# Fitting a helical minibinder to SoxS

A protein surface that mixes charged and nonpolar side chains poses an awkward chemical problem. Covering the nonpolar groups releases water, which is favorable, but it can also strip water from neighboring charges, which is costly unless they find new partners. A binder has to balance the two in a single arrangement.

Here the target is part of SoxS, a regulatory protein from Enterobacterales, and the binder is an 89-residue minibinder. All structures are models, and all effects on binding are computed estimates that no experiment has tested.

Target sequence: MINKKEIIDDLIVWIEGNIENRLDIDTLAKKSGYSKWHLQRVFYTCTGTKIGNFIREMKLSHAANLLLKQKSQ

Starting binder: DKKTIKKLNNLLPIYKYLYSIYKDFISDYINAKKKVKKKKKKKEEEDEKEEEEDAADAIDDIAQILKQLSIYKILRSFLIKQYYKLLSQ

Backbone model:
Amino acid sequence: MINKKEIIDDLIVWIEGNIENRLDIDTLAKKSGYSKWHLQRVFYTCTGTKIGNFIREMKLSHAANLLLKQKSQ
Amino acid sequence: DKKTIKKLNNLLPIYKYLYSIYKDFISDYINAKKKVKKKKKKKEEEDEKEEEEDAADAIDDIAQILKQLSIYKILRSFLIKQYYKLLSQ
Repeated sequence: MINKKEIIDDLIVWIEGNIENRLDIDTLAKKSGYSKWHLQRVFYTCTGTKIGNFIREMKLSHAANLLLKQKSQ
Repeated sequence: DKKTIKKLNNLLPIYKYLYSIYKDFISDYINAKKKVKKKKKKKEEEDEKEEEEDAADAIDDIAQILKQLSIYKILRSFLIKQYYKLLSQ
């Protein structure tokens, strides 16, 4: 039986590698192998954060890192 | 000023990214509002109830994010205009 946490951790790594691309729930469901509803439930169970909020925060963090890198120059 | 042009060229990819996430978040906001409005018509799957509650919670969060990003949208528009102005010479 495949571990739900392992699937979610792999998905998070994939999200990080694709943060500059559009990441809608349909794409994430296909990548995870879950339905849209099941992905949202499992993601929240494993992380404590709703997947939509998680992705928005990661995109904002990526933008902040880019701005900090530019400021140091 | 040469320093100003160099800073604009370095900033352009960053502001393109900020604009792209601004568009993504506007789409998320519109979709969340649609899901809340549609909850009266659904009886197809039990899963739709939780999706509606998540959409309602997200509307306020996304609205706050969009307010923060509006400054960067204006700056991106300015930088793009300057870039095309330089290309037209």

The starting binder has no reliably modeled position on the target. Each mutant is made from, and compared with, the best design so far, called the current lead.

## I21M

Binding-wise, the I21M mutant is predicted to be improved. With Ile21 in its first helix, the binder has no convincing placement, whereas Met21 rests against the target's Lys59, Leu60 and Ala63. Methionine is unbranched and flexible, which may help it fit a patch made of leucine, alanine and the hydrocarbon stem of lysine. This mutant becomes the current lead.

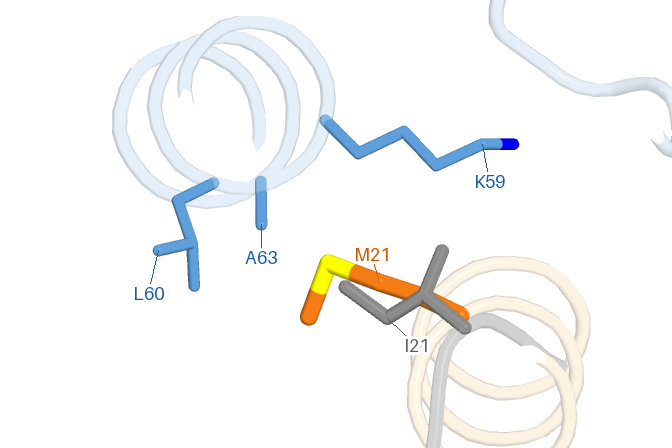
I21M beside target Lys59, Leu60 and Ala63, with the old side chain in gray, the new one in orange and target residues in blue. In every panel, a dashed line is a polar contact in that particular model; only those that persist from model to model count as bonds in the text.

## L18F and F25Y

With L18F and F25Y in place, the binder is predicted to fall far short of the current lead. In the lead's first helix, Leu18 contacts target Ala63, and Phe25 lies against target Arg56, Lys59 and Leu60. The mutant has no dependable pose. A larger ring at 18 could crowd the interface, or a hydroxyl at 25 could be buried without a partner, but the pair cannot be separated. Neither is kept.

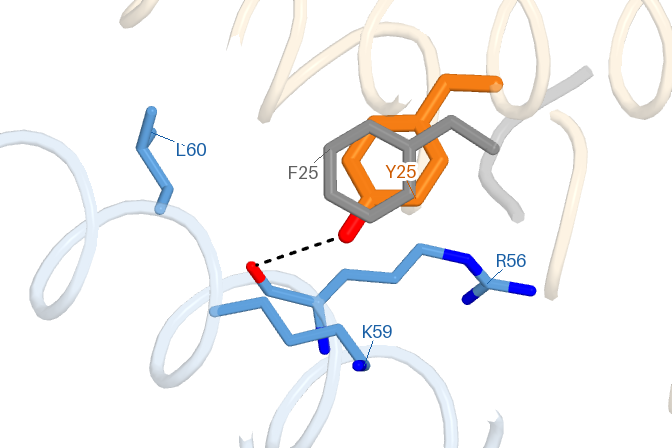
F25Y with target Arg56, Lys59 and Leu60.

## Y17R

For Y17R, the predicted result is a large loss of binding relative to the current lead. The binder's Tyr17, also in the first helix, packs against target Glu20, His62, Ala63 and Leu66 and hydrogen-bonds to the backbone of Lys59. With arginine, the model cannot place the binder convincingly. A flexible, charged chain is probably a poor substitute for a flat ring here, even with Glu20 nearby. Tyr17 stays.

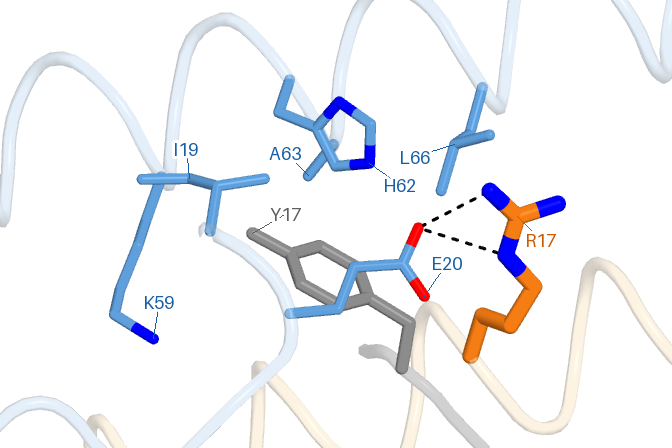
Y17R among target Ile19, Glu20, Lys59, His62, Ala63 and Leu66.

## Q82M

What Q82M does, in the prediction, is leave binding about as it was. Neither glutamine nor methionine at this position in the binder's second helix makes a lasting contact with the target, so the added nonpolar surface appears to have nothing to cover. The lead keeps Gln82.

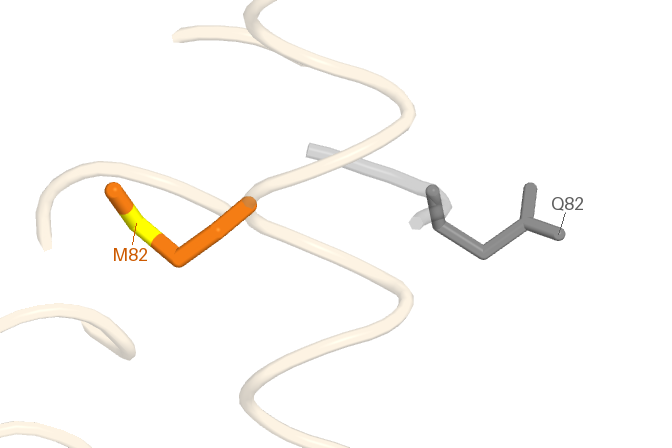
Q82M, with the old binder laid onto the new pose and no target residue close enough to draw.

## D28S and A58L

Modeling D28S with A58L suggests much better binding. The contacts at the changed positions do not explain why. In the first helix, Ser28 only grazes target Arg56, where Asp28 has a salt bridge. In the second, Ala58 brushes that arginine, while Leu58 has no steady target contact.

The binder as a whole shifts, however. Its Ile14 now meets target Leu67, and its Asp61 packs and forms a salt bridge with target Lys50. In exchange, binder Tyr17 loses target Leu66, Met21 loses Ala63, and Asp24 loses its salt bridge to Lys59. The new seating may be the source of the gain, though neither change can be credited alone. Both enter the current lead.

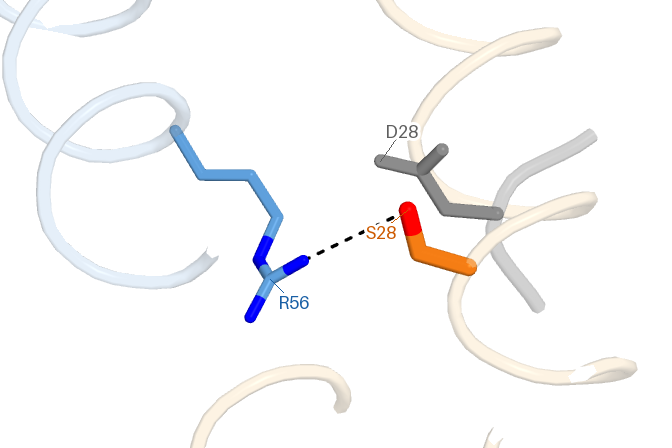
D28S next to target Arg56.

## Y17L and Y72N

The mutant carrying Y17L and Y72N is predicted to be severely impaired in binding, and it has no trustworthy pose. Leucine removes the binder's Tyr17 ring, which lies against target Glu20, Lys59, His62 and Ala63, along with its hydrogen bond. Asparagine replaces a second-helix tyrosine that makes only glancing contact with target Leu60. Either loss could matter, and both tyrosines are retained.

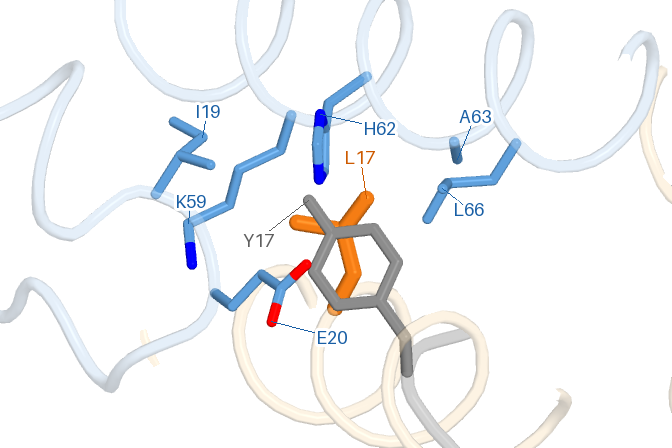
Y17L among target Ile19, Glu20, Lys59, His62, Ala63 and Leu66.

## D24E, K43L and Q68D

With D24E, K43L and Q68D in place, the binder is predicted to outbind the current lead. In the first helix, Asp24 only skims target Arg22 and Lys59. The longer Glu24 packs against Arg22, hydrogen-bonds to the backbone of target Leu23 and forms a salt bridge with Lys59. Position 43 has no stable target contact as either lysine or leucine.

In the second helix, Gln68 hydrogen-bonds to target Arg56, Glu57 and the backbone of Asn53. Asp68 gives up those bonds and the packing against Glu57, but stays against Arg56 and Leu60 and forms a salt bridge with Arg56. Pairing acids with the target's basic residues is a plausible reason for the gain, although no change is isolated. All three are carried into the new lead.

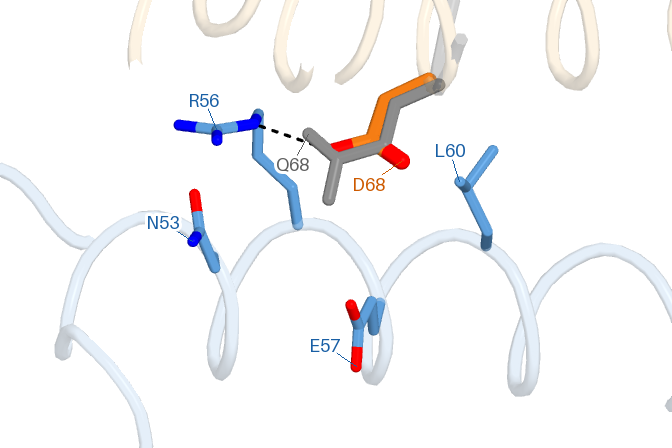
Q68D with target Asn53, Arg56, Glu57 and Leu60.

## S28D, Y72N and Q82M

For S28D, Y72N and Q82M together, the computed result is a heavy loss of binding against the current lead, with no credible pose. All three original residues sit at the margins of the interface: binder Ser28 by target Arg56, Tyr72 by Leu60, and Gln82 now by Gln70 and Lys71. Such light contacts do not account for the loss. Y72N recurs from an earlier poor mutant, which makes it a suspect. The lead is unchanged.

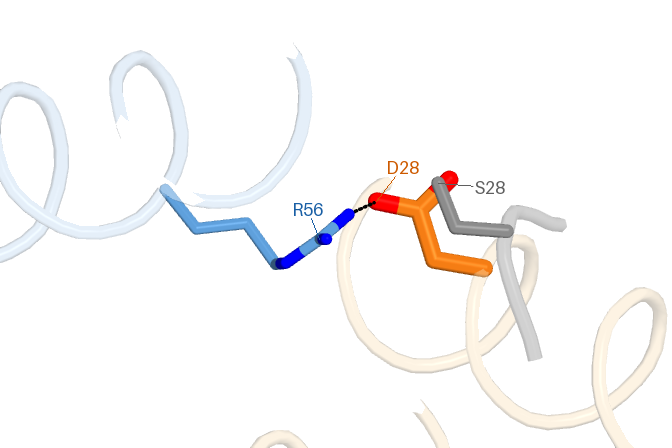
S28D next to target Arg56.

## K23V

K23V is expected to leave binding essentially where it was. The binder's Lys23, in the first helix, has no persistent target contact, and Val23 just brushes target Arg22. That is presumably too little contact to matter, and the change is not adopted.

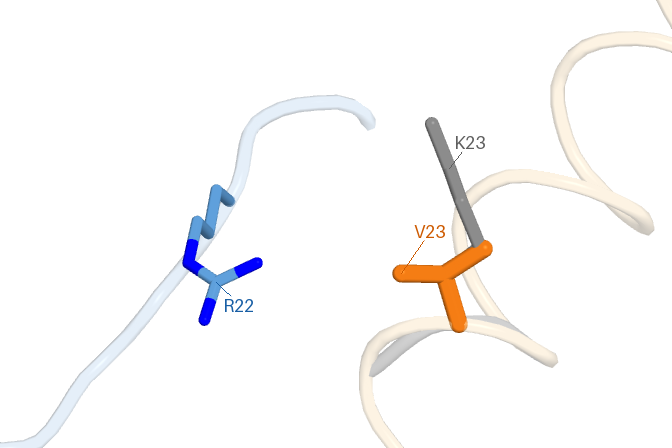
K23V near target Arg22.

## Y17L and Q82M

Modeling Y17L with Q82M suggests far poorer binding, and the binder loses its defined placement. In this lead, binder Tyr17 again reaches target Leu66 as well as Glu20, Lys59, His62 and Ala63, while Gln82 is peripheral. Since Q82M alone is neutral in an earlier lead, the missing ring is the likelier cause. Neither change is kept.

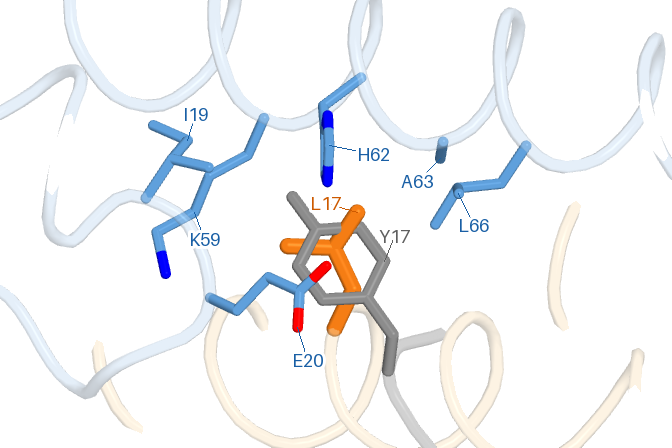
Y17L with target Ile19, Glu20, Lys59, His62, Ala63 and Leu66 around it.

## Y17L, S28D and K81T

In predicted binding, the mutant with Y17L, S28D and K81T is about unchanged. Binder Leu17 keeps only target Glu20 and Ala63 from the tyrosine's contacts, but Asp28 forms a salt bridge with target Arg56. Position 81, in the second helix, has no steady contact before or after. Elsewhere, binder Met21 regains target Ala63, Ile14 loses Gln70, and Glu24 loses its hydrogen bond to Leu23.

The restored salt bridge may offset the smaller side chain at 17, though that is not tested separately. Leucine can evidently be accommodated in some settings, but the current lead stands.

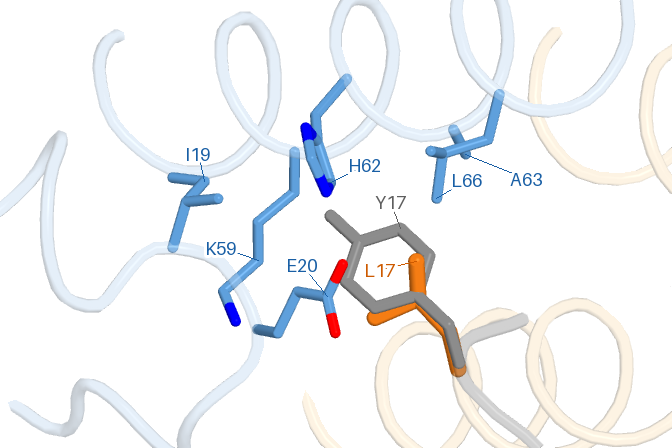
Y17L beside target Ile19, Glu20, Lys59, His62, Ala63 and Leu66.

## D57S

With D57S in place, the modeled binder appears to match the current lead. Asp57, in the binder's second helix, forms a salt bridge with target Lys50. Ser57 instead hydrogen-bonds to that lysine, with a backbone hydrogen bond as well. One polar interaction seems able to stand in for another here. The lead keeps Asp57.

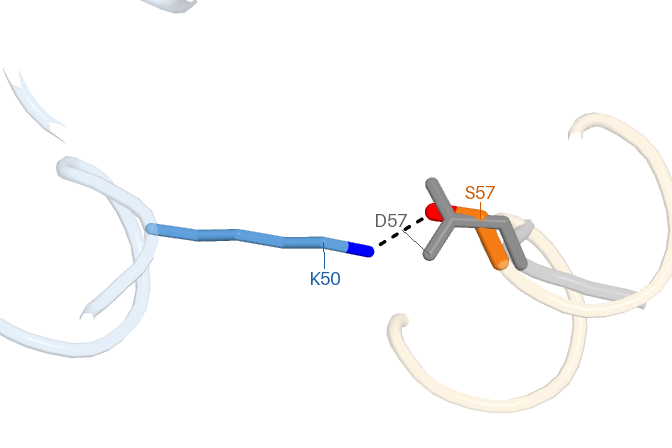
D57S next to target Lys50.

## Y72W and Q82V

The prediction for Y72W with Q82V is a steep drop in binding from the current lead, and no reliable pose emerges. Binder Tyr72 only grazes target Leu60, as Gln82 does Gln70 and Lys71, so direct contacts offer little explanation. Tryptophan's bulk or valine's weak preference for helices might disturb the binder itself. Both changes are dropped.

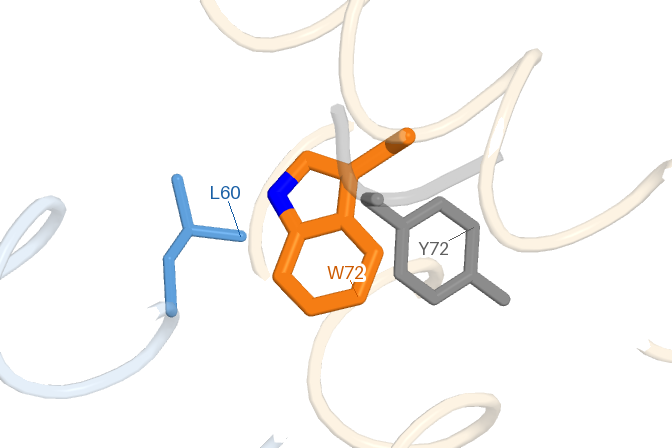
Y72W near target Leu60.

## Y17L and K23V

Together, Y17L and K23V are predicted to reduce binding sharply, leaving the binder without a settled position. K23V alone is neutral in this same lead, so suspicion falls on the loss of binder Tyr17 and its broad contact around target His62 and Ala63. This mutant also lacks the Asp28 that accompanies Leu17 where it is tolerated. The lead is unchanged.

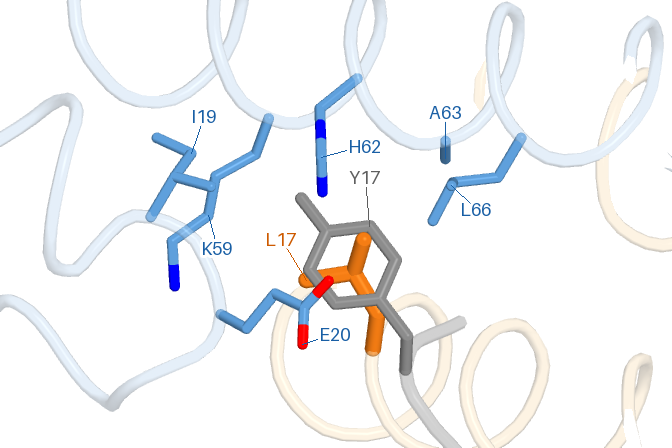
Y17L among target Ile19, Glu20, Lys59, His62, Ala63 and Leu66.

## Y17F

Modeling Y17F suggests roughly unchanged binding. Binder Phe17 still packs against target Glu20, Lys59, His62 and Ala63, while losing the Leu66 contact and the hydrogen bond to the Lys59 backbone. Set beside the arginine and leucine mutants, this implies that the ring matters more than its hydroxyl. With nothing gained, Tyr17 stays.

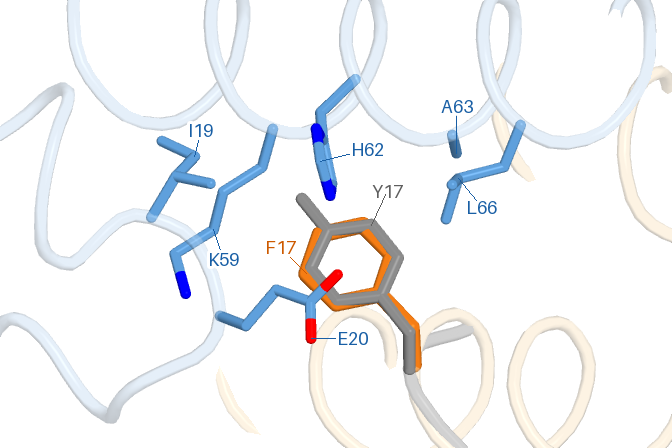
Y17F among target Ile19, Glu20, Lys59, His62, Ala63 and Leu66.

## I65L and Y72F

Predicted binding is impaired in the mutant with I65L and Y72F. Locally, little differs in the second helix: Leu65 lies against target Arg56 as Ile65 does, and Phe72 skims target Leu60 as Tyr72 does. Elsewhere, binder Asp68 comes close to the like-charged target Glu57, and binder Glu24 loses its hydrogen bond to target Leu23. Charge repulsion may contribute, but it cannot be traced to either change. Neither is kept.

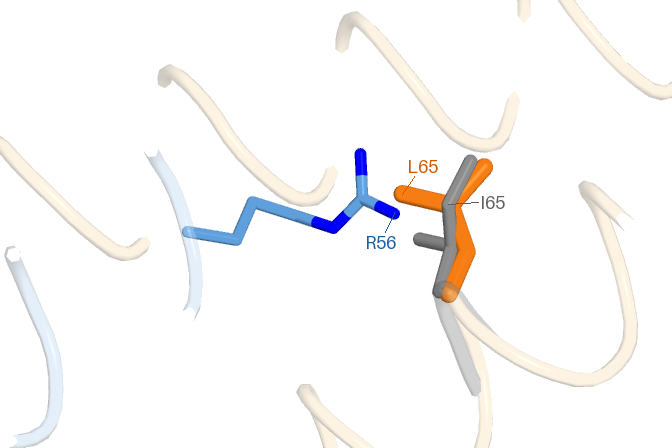
I65L next to target Arg56.

## A63K

With A63K in place, the binder is expected to bind about as well as the current lead. This is position 63 of the binder's second helix, distinct from the target's Ala63. Neither side chain engages the target steadily, which probably explains why a long, charged residue is tolerated. The lead keeps alanine.

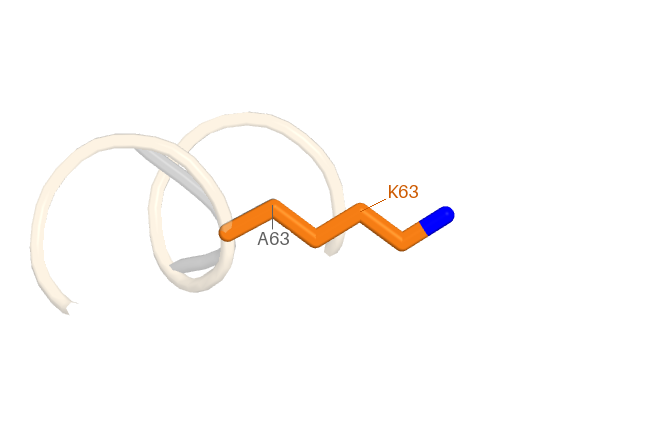
A63K, with no target residue close enough to draw.

## D68E and L75I

For D68E with L75I, the computed outcome is a large loss of binding relative to the current lead. Binder Glu68 preserves the aspartate's salt bridge to target Arg56 and its packing against Arg56 and Leu60. Further along the second helix, Leu75 sits firmly against target Leu60, Ala64 and Leu67, whereas Ile75 only brushes Leu60, Ala63 and Leu67. Isoleucine branches closer to the backbone and may fill this space poorly. That makes L75I the likelier cause, although it is not isolated. Both changes are set aside.

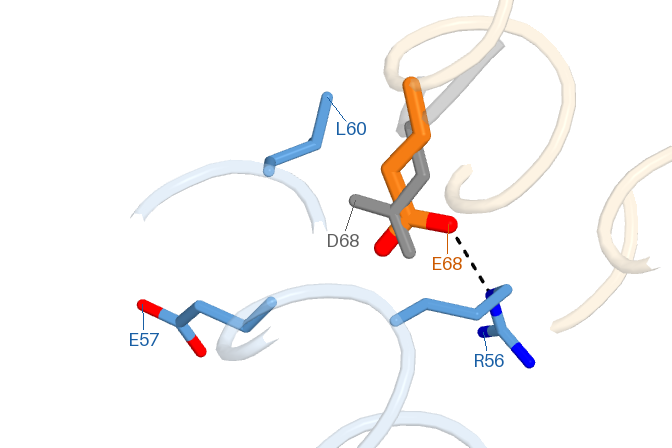
D68E with target Arg56, Glu57 and Leu60.

## S27E, D57S and Y72N

S27E, D57S and Y72N together are predicted to weaken binding greatly, and the mutant has no dependable pose. Binder Ser27, in the first helix, has no steady target contact, and D57S alone is neutral despite removing a salt bridge to target Lys50. Y72N is again suspect. Tyr72 may support the binder's own structure, since its slight contact with target Leu60 explains little, but it is never changed alone. None of these changes is kept.

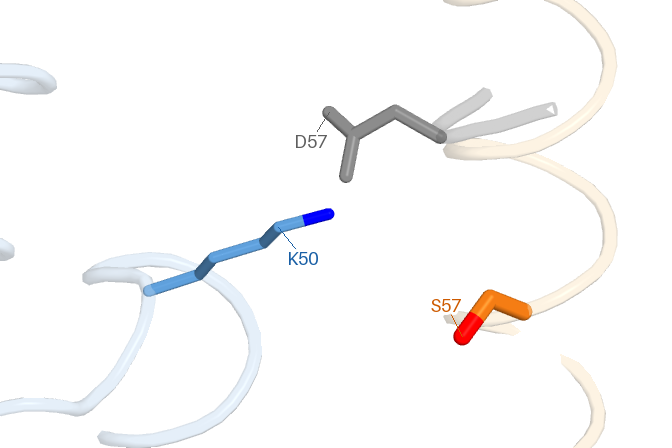
D57S next to target Lys50, with the mutant laid onto the earlier design's pose.

## What SoxS wants from a binder

The best design is the lead produced by D24E, K43L and Q68D, which also carries I21M, D28S and A58L. It has a confidently modeled interface and is predicted to bind far better than the starting binder.

Final binder: DKKTIKKLNNLLPIYKYLYSMYKEFISSYINAKKKVKKKKKKLEEEDEKEEEEDAADLIDDIAQILKDLSIYKILRSFLIKQYYKLLSQ

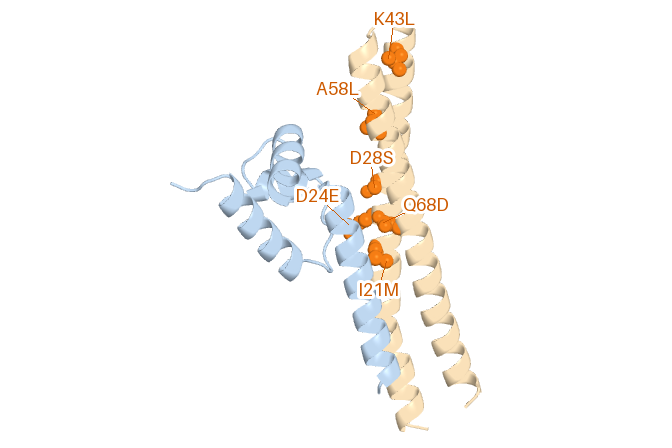
The final complex, with the target in pale blue, the binder in pale orange and side chains that differ from the start as orange spheres.

The predictions favor nonpolar side chains from both binder helices along the target helix running from Leu60 to Leu67. Binder Met21, Phe25, Ile71 and Leu75 gather around target Leu60, while Ile14, Leu75, Phe78 and Leu79 cover target Leu67, and Leu11 reaches target Gln70. Methionine is favored over isoleucine at binder position 21, and leucine is the safer choice at 75. Position 17 is best served by an aromatic ring, tyrosine or phenylalanine, against target His62 and Ala63.

Around this core, the models favor acids facing the target's basic residues: binder Glu24 with target Lys59, Asp68 with Arg56, and Asp57 and Asp61 with Lys50. Serine also serves at 57, and not every salt bridge is needed, since the largest predicted gain comes with the loss of the one at binder position 28.

The predictions argue against arginine at binder position 17, and against leucine there in most settings. They also counsel caution about bringing an acid close to target Glu57, combining L18F with F25Y, or replacing binder Tyr72, since every mutant that alters it fares worse, though always alongside other changes. Single changes at binder positions with little or no target contact, such as 23, 63 and 82, bring no predicted benefit.